User: How does a small protein grip a site that combines greasy aromatic side chains, a strand edge with backbone hydrogen bonds to satisfy, and acidic residues? The target is a putative bacterial pterin-4-alpha-carbinolamine dehydratase, and the design is a 74-residue minibinder.

Target: MDRLRRRAYAWSMDIPEGWTLSEDGKALTRTLRLADFSEAFALLSRVALHAEKVDHHPEFTSVWNRIDFRLTSHDAGGVTRRDIALAEAINQLAS

Starting design: DIVFYVDSDDEREVLARIEEADLSARQKRAARDMAGLAFKIKRNDPDAEVVLTVDPEGELTMSFVPADAAPPPQ

The predicted pose of the binder on its target:
């Protein structure tokens, strides 16, 4: 039972640590709280540069030290491998 | 709410509106920093929507929607 469920889960792509599927299943979401505004601004700047390099951009809302990310592929109508890769990159940039 | 539409406004006009807004010095510095990031994003993705908002409580929010999320041009 659990092995079959994990097998099916592997076919659907692993969700990176700290990320959650939205309620409709169409996006990956994560909220990050940095130490202060300066740290949040630095992270957003690094993410923006990475997004330009890979030509895939997150939606986000930034409120002082809090950033709410939402990753989706509008052309596919949901989460793709590009969203998974972007989530992993954001995790690395935030570490 | 005070709303700054980065996608349609001149960069100097956006900065002037931030300076004229009824905001604290700390809020103006944060708004200028976020506007600067927004300008860089718009230069590389001109069709992206970037909006800065300050609510009545003085909370600064920046929302970014990339061009691949926007409706195609007519």
């Amino acid at each position: 039972m659990d092995r079959l469920r994990r097998r099916a889960y592997a076919w659907s792509m692993d969700i990176p640590e700290g990320w959650t599927l939205s309620e409709d299943g169409k996006a990956l979401t994560r909220t990050l709280r940095l130490a202060d505004f300066s740290e949040a601004f630095a992270l957003l700047s690094r993410v923006a540069l990475h997004a330009e390099k890979v030509d895939h951009h997150p939606e986000f809302t930034s409120v002082w030290n809090r950033i709410d990310f939402r990753l989706t592929s509008h052309d596919a109508g949901g989460v793709t491998r590009r969203d998974i890769a972007l989530a992993e990159a954001i995790n690395q940039l935030a570490s | 709410d005070i709303v700054f539409y980065v996608d349609s406004d001149d960069e100097r006009e956006v900065l002037a509106r931030i300076e004229e807004a009824d905001l604290s010095a700390r809020q103006k510095r944060a708004a200028r920093d976020m506007a600067g990031l927004a300008f860089k994003i718009k230069r590389n993705d001109p069709d992206a929507e970037v909006v800065l908002t300050v609510d009545p409580e003085g909370e600064l929010t920046m929302s970014f929607v990339p061009a691949d999320a926007a409706p195609p041009p007519q």

Expert: It has to cover the nonpolar surface without stranding polar groups. The starting design lays its second helix against the target's helical face and pairs its third strand with the target's strand. All structures and binding effects here are computed, not measured.

User: Does binding rise after Ala30Val and Leu60Arg?

Expert: No, predicted binding falls sharply, so the starting sequence remains the working design. Binder Ala30 originally nestles against target Phe37 and Trp64, while binder Leu60 grazes target Ser62, Val63 and Trp64. The variant cannot be placed reliably, so crowding by valine and a poorly accommodated charge are only possible explanations.

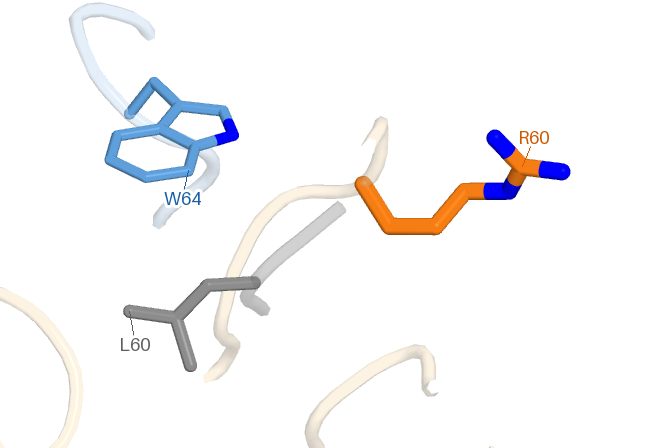
Leu60Arg is overlaid on the earlier pose near target Trp64, with the old side chain gray, the new one orange and the target blue. Dashes in these pictures mark polar contacts in a single prediction; the text goes by what most predictions agree on, which may be fewer bonds.

User: Is Ser63Tyr likely to reinforce the interaction?

Expert: No, it is predicted to leave it about as is, and is not kept. Both side chains only brush target Phe60 and Thr61. Binder Ala69 picks up a contact with target Glu59, to no evident benefit.

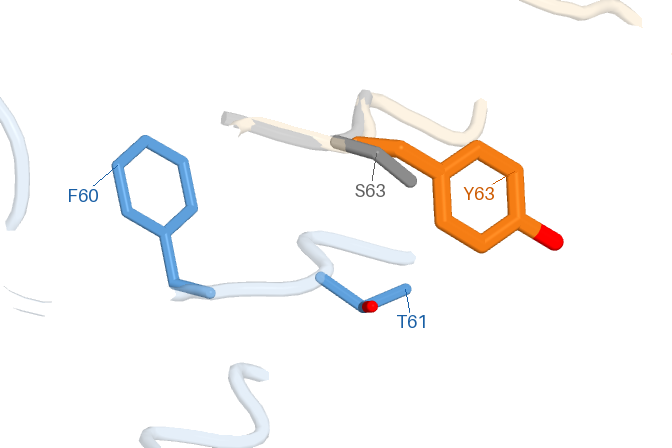
Ser63Tyr is shown with target Phe60 and Thr61.

User: What do Leu60Thr, Asp68Glu and Ala69Met do to binding?

Expert: They weaken predicted binding and are dropped. In the working design, Leu60 lies near target Trp64, while Asp68 skims target His74 and Ala69 rests on it. The new arrangement is uncertain, and no single mutation can be blamed.

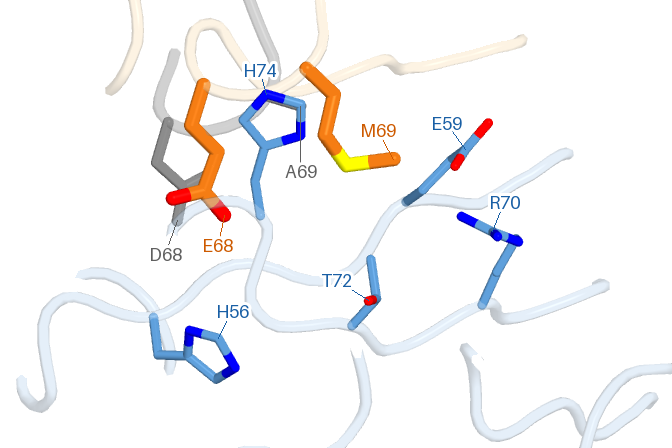
Asp68Glu and Ala69Met are shown with target His56, Glu59, Arg70, Thr72 and His74.

User: Does the variant with Lys40Arg and Thr61Ser lose affinity?

Expert: No, it gains predicted affinity and becomes the working design. Binder Lys40 has no lasting partner, whereas Arg40 forms a salt bridge with target Glu52. Binder residue 61 touches target Val63 either way. Arginine's longer reach and broad charged group plausibly explain the gain, but the two mutations are not tested separately.

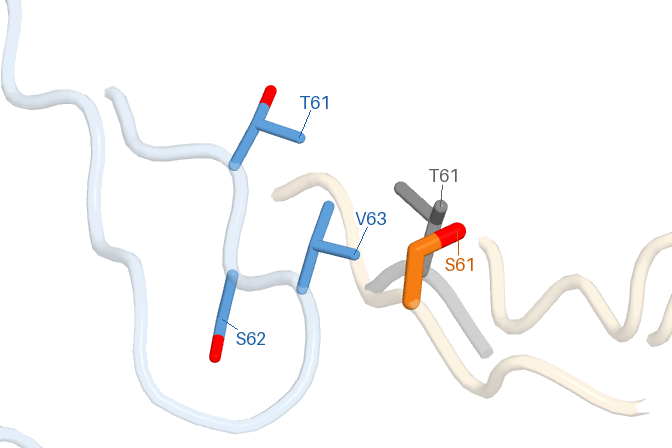
Thr61Ser is shown with target Thr61, Ser62 and Val63.

User: Could Asp33Ser boost the binder's hold?

Expert: No, it is expected to reduce binding, so Asp33 stays. The aspartate lies against target Phe37 and Phe41, but serine reaches only Phe41, and binder Ile41 also loses touch with target Ala48. The shorter side chain probably covers too little of the aromatic patch.

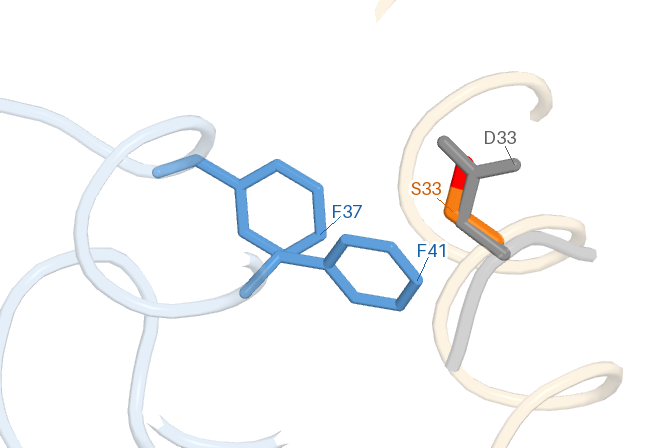
Asp33Ser is shown with target Phe37 and Phe41.

User: Does binding rise after Pro66Arg?

Expert: No, it falls in the prediction, and Pro66 is retained. This binder loop proline sits against target His57, Pro58 and Glu59. Arginine gives up the first two, touches target Glu59 and His74, and makes a backbone hydrogen bond to Glu59. Contacts also appear elsewhere, including a hydrogen bond from binder Asp68 to target His74. Proline's fit and rigidity may be worth more than these additions.

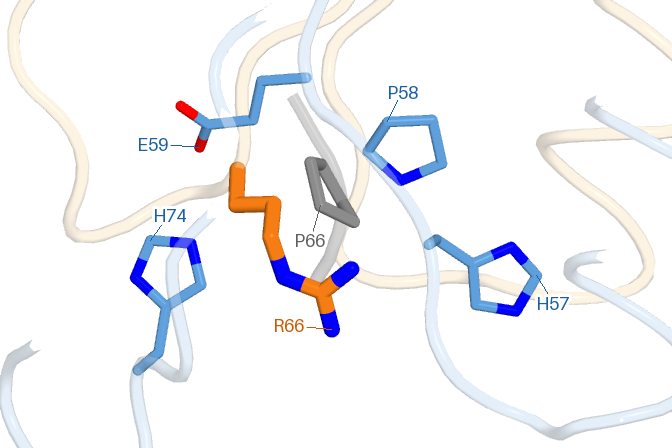
Pro66Arg is shown with target His57, Pro58, Glu59 and His74.

User: Are Arg40Ala, Asp45His and Ser63Gly likely to reinforce the interaction?

Expert: No, they are predicted to undermine it badly, and none is kept. Alanine cannot preserve the salt bridge to target Glu52. Binder Asp45 only grazes target His57, and binder Ser63 has similarly light contacts, though glycine could loosen its strand. Without a dependable model of the complex, the causes stay unresolved.

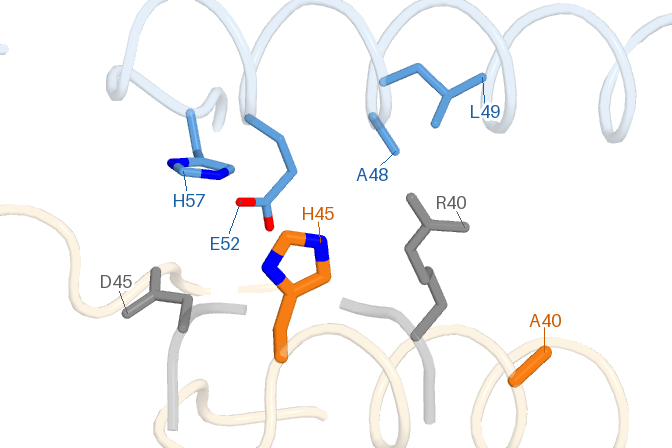
Asp45His and Arg40Ala are shown with target Ala48, Leu49, Glu52 and His57.

User: What does Met34Tyr do to binding?

Expert: It strengthens predicted binding and joins the working design. From the binder's helix, methionine touches target Phe37, Phe41 and Leu44. Tyrosine keeps both phenylalanines, trades Leu44 for target Ser62, and hydrogen-bonds to that serine's side chain and the backbone of target Ser62 and Trp64. Binder Arg26 gains contact with Trp64, although binder Leu60 loses a backbone hydrogen bond to it. A ring tipped with a hydroxyl seems well suited to this border between greasy and polar surface.

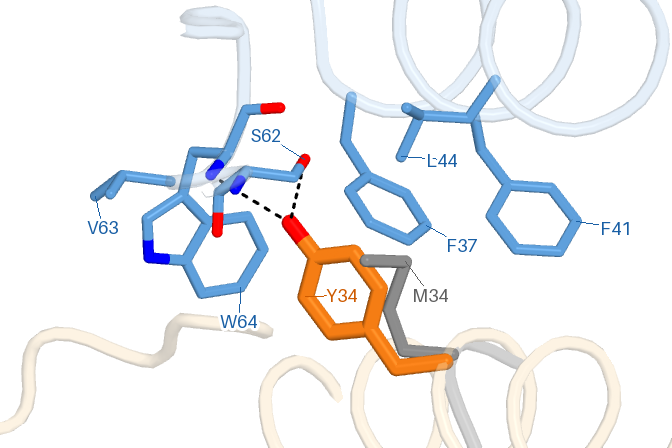
Met34Tyr is shown with target Phe37, Phe41, Leu44, Ser62, Val63 and Trp64.

User: Does the variant with Leu60Tyr, Met62Val and Pro72Leu lose affinity?

Expert: Yes, much predicted affinity is lost, and it is set aside. Beforehand, binder Leu60 leans on target Trp64, binder Met62 covers target Phe60 and pairs backbones with target Ser62, and binder Pro72 has no regular partner. No convincing bound structure emerges afterward. Reshaping the two strand side chains may spoil their fit.

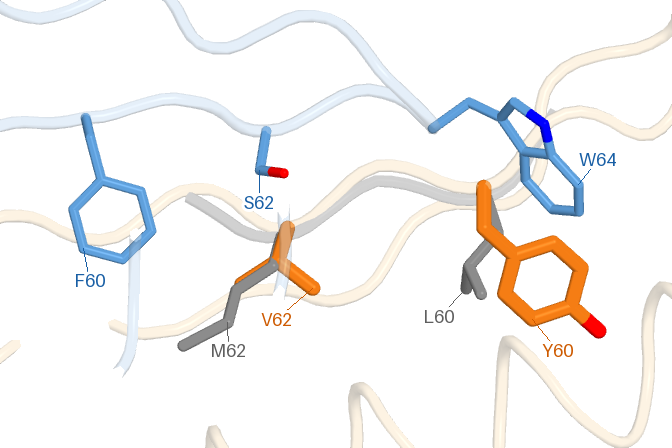
Met62Val and Leu60Tyr are shown with target Phe60, Ser62 and Trp64.

User: Could Asp33Pro boost binding?

Expert: No, it is expected to reduce binding greatly and is discarded. Aspartate's contacts with target Phe37 and Phe41 give way to an uncertain placement. Proline lacks the backbone NH that a helix uses for hydrogen bonding, so it probably distorts the binder here.

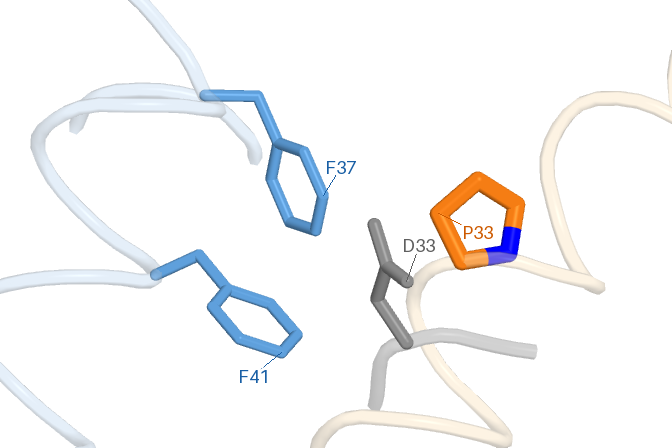
Asp33Pro is shown with target Phe37 and Phe41.

User: Does binding rise after Arg26Phe, Ala30Trp and Pro66Asn?

Expert: No, computed binding falls steeply, and the working design stands. Its Arg26 and Ala30 both meet target Trp64, Ala30 also meets target Phe37, and Pro66 meets target His57 and Glu59. The variant has no trustworthy docked position. Tryptophan may be too large for alanine's space, but the other mutations could contribute.

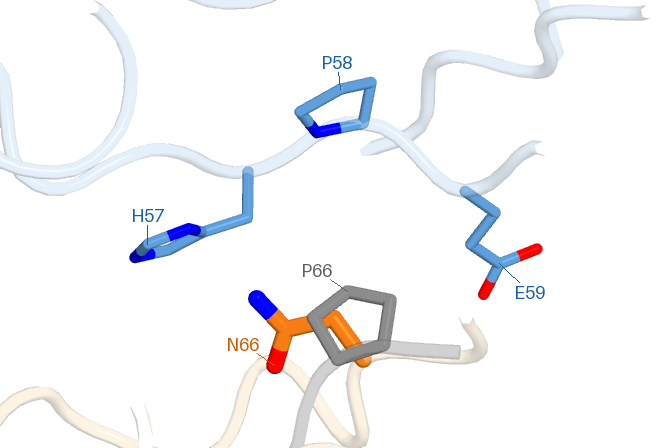
Pro66Asn is shown with target His57, Pro58 and Glu59.

User: Is Asn44Ser likely to reinforce the interaction?

Expert: No, the modelled interaction is left much as it is, and the binder keeps Asn44. Serine still touches target Glu52 but loses asparagine's hydrogen bond to it, suggesting that this bond contributes little.

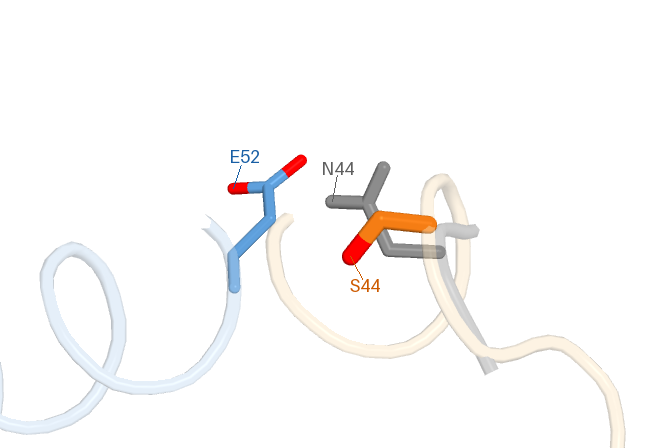
Asn44Ser is shown with target Glu52.

User: What do Glu59Gln, Phe64Met and Val65Arg do to binding?

Expert: They strengthen predicted binding, and all three strand mutations enter the working design. Binder Gln59 keeps contact with target Val63 and adds target Trp64. Binder Met64 gives up target His57 and Pro58 but preserves the packing and backbone hydrogen bond with target Phe60. Binder Arg65 settles against target Glu59, which valine hardly reaches. Removing an acid and adding a base may suit this acidic neighborhood, though no mutation can be credited alone.

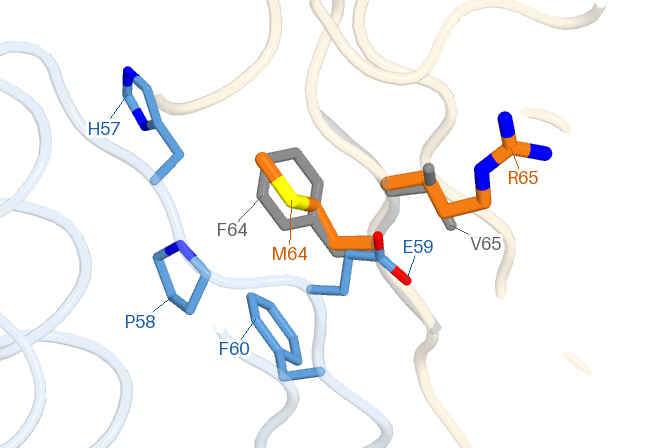
Phe64Met and Val65Arg are shown with target His57, Pro58, Glu59 and Phe60.

User: Does the Asp33Tyr variant lose affinity?

Expert: No, predicted affinity is roughly preserved, and Asp33 remains. Tyrosine touches target Phe37 and Phe41 just as aspartate does. Given the serine and proline results, this position seems to need reach to both rings and an intact helix, with no reward for extra bulk.

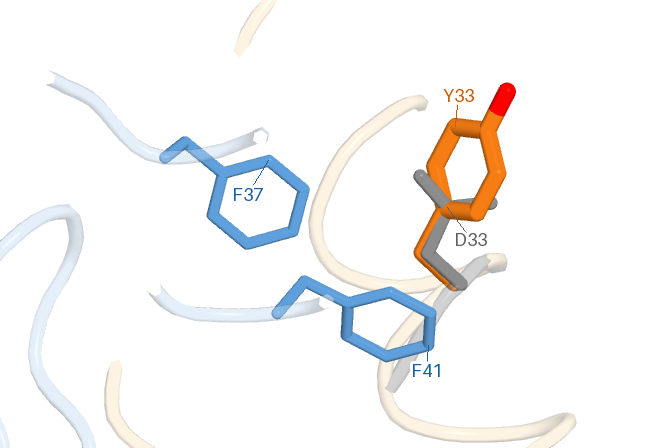
Asp33Tyr is shown with target Phe37 and Phe41.

User: Could Ala30Ile, Asn44Asp and Ser61Thr boost the binder's grip?

Expert: No, they are expected to reduce it and are not adopted. Binder residue 30 still meets target Phe37 and Trp64, and binder residue 61 still meets target Val63. Binder Asp44 gains a hydrogen bond to target His57 but puts negative charge beside target Glu52, while binder Leu37 loses target Ser45. Repulsion is a plausible cause, though it is not isolated.

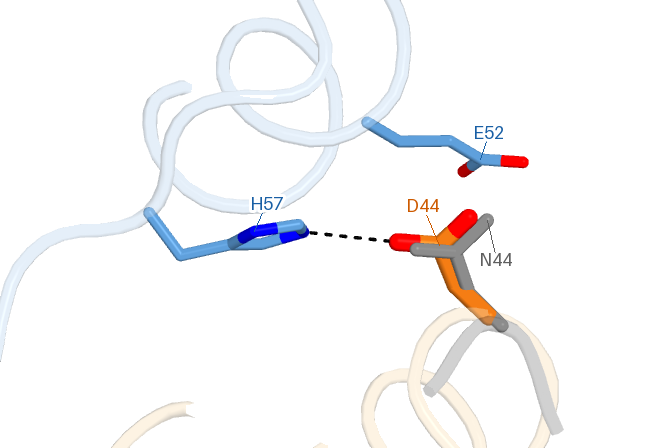
Asn44Asp is shown with target Glu52 and His57.

User: Does binding rise after Leu37Pro?

Expert: No, predicted binding falls heavily, so the leucine stays. Binder Leu37 spans target Phe41, Leu44 and Ser45, whereas proline touches target Phe37 and Phe41. Binder Tyr34 and Ile41 gain contacts, but binder Arg26 loses target Trp64, and binder Ala30 and Asp33 lose target Phe37. This suggests that proline disturbs how the whole helix sits.

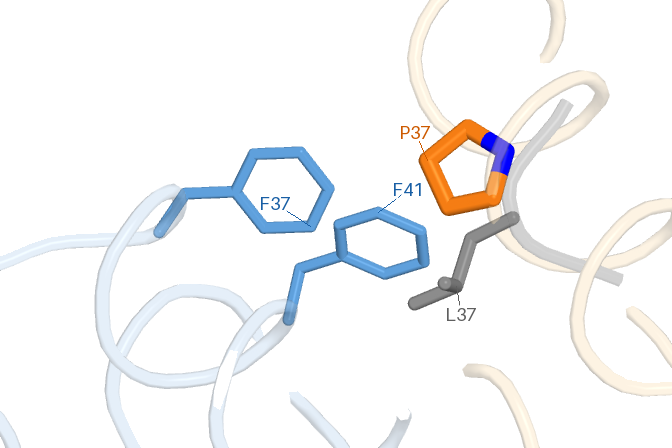
Leu37Pro is shown with target Phe37 and Phe41, with the old binder overlaid on the new pose.

User: Which design comes out best overall?

Expert: The one carrying Met34Tyr, Lys40Arg, Glu59Gln, Thr61Ser, Phe64Met and Val65Arg. It is predicted to bind far better than the start, with a confidently modelled interface.

Final design: DIVFYVDSDDEREVLARIEEADLSARQKRAARDYAGLAFRIKRNDPDAEVVLTVDPEGQLSMSMRPADAAPPPQ

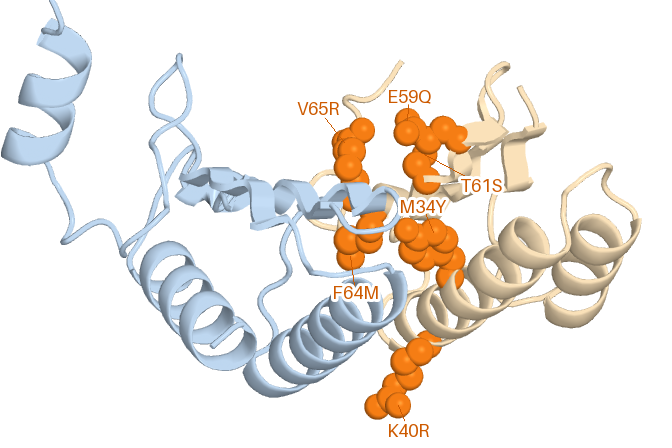
The final complex has the target in pale blue and the binder in pale orange, with side chains that differ from the start as orange spheres.

User: What does this target want from a binder?

Expert: The predictions favor an unbroken helix covering target Phe37, Phe41 and Trp64. On the binder, that means Arg26 against the tryptophan, probably a small residue at 30, enough reach at 33 to meet both phenylalanines, and leucine at 37. Tyrosine at 34, combining packing with hydrogen bonds, is the one gain traced to a single mutation. Arginine at 40, facing target Glu52, is favored as part of a pair with serine at 61.

They also favor a binder strand paired through the backbone at 62 and 64, with both methionines against target Phe60, flanked by glutamine at 59, arginine at 65 and proline at 66. They disfavor proline in the contact helix and serine at 33. Less certainly, because those mutations come in groups, they argue against bulk at binder position 30, replacing binder Leu60 or Met62, and placing an acid beside target Glu52.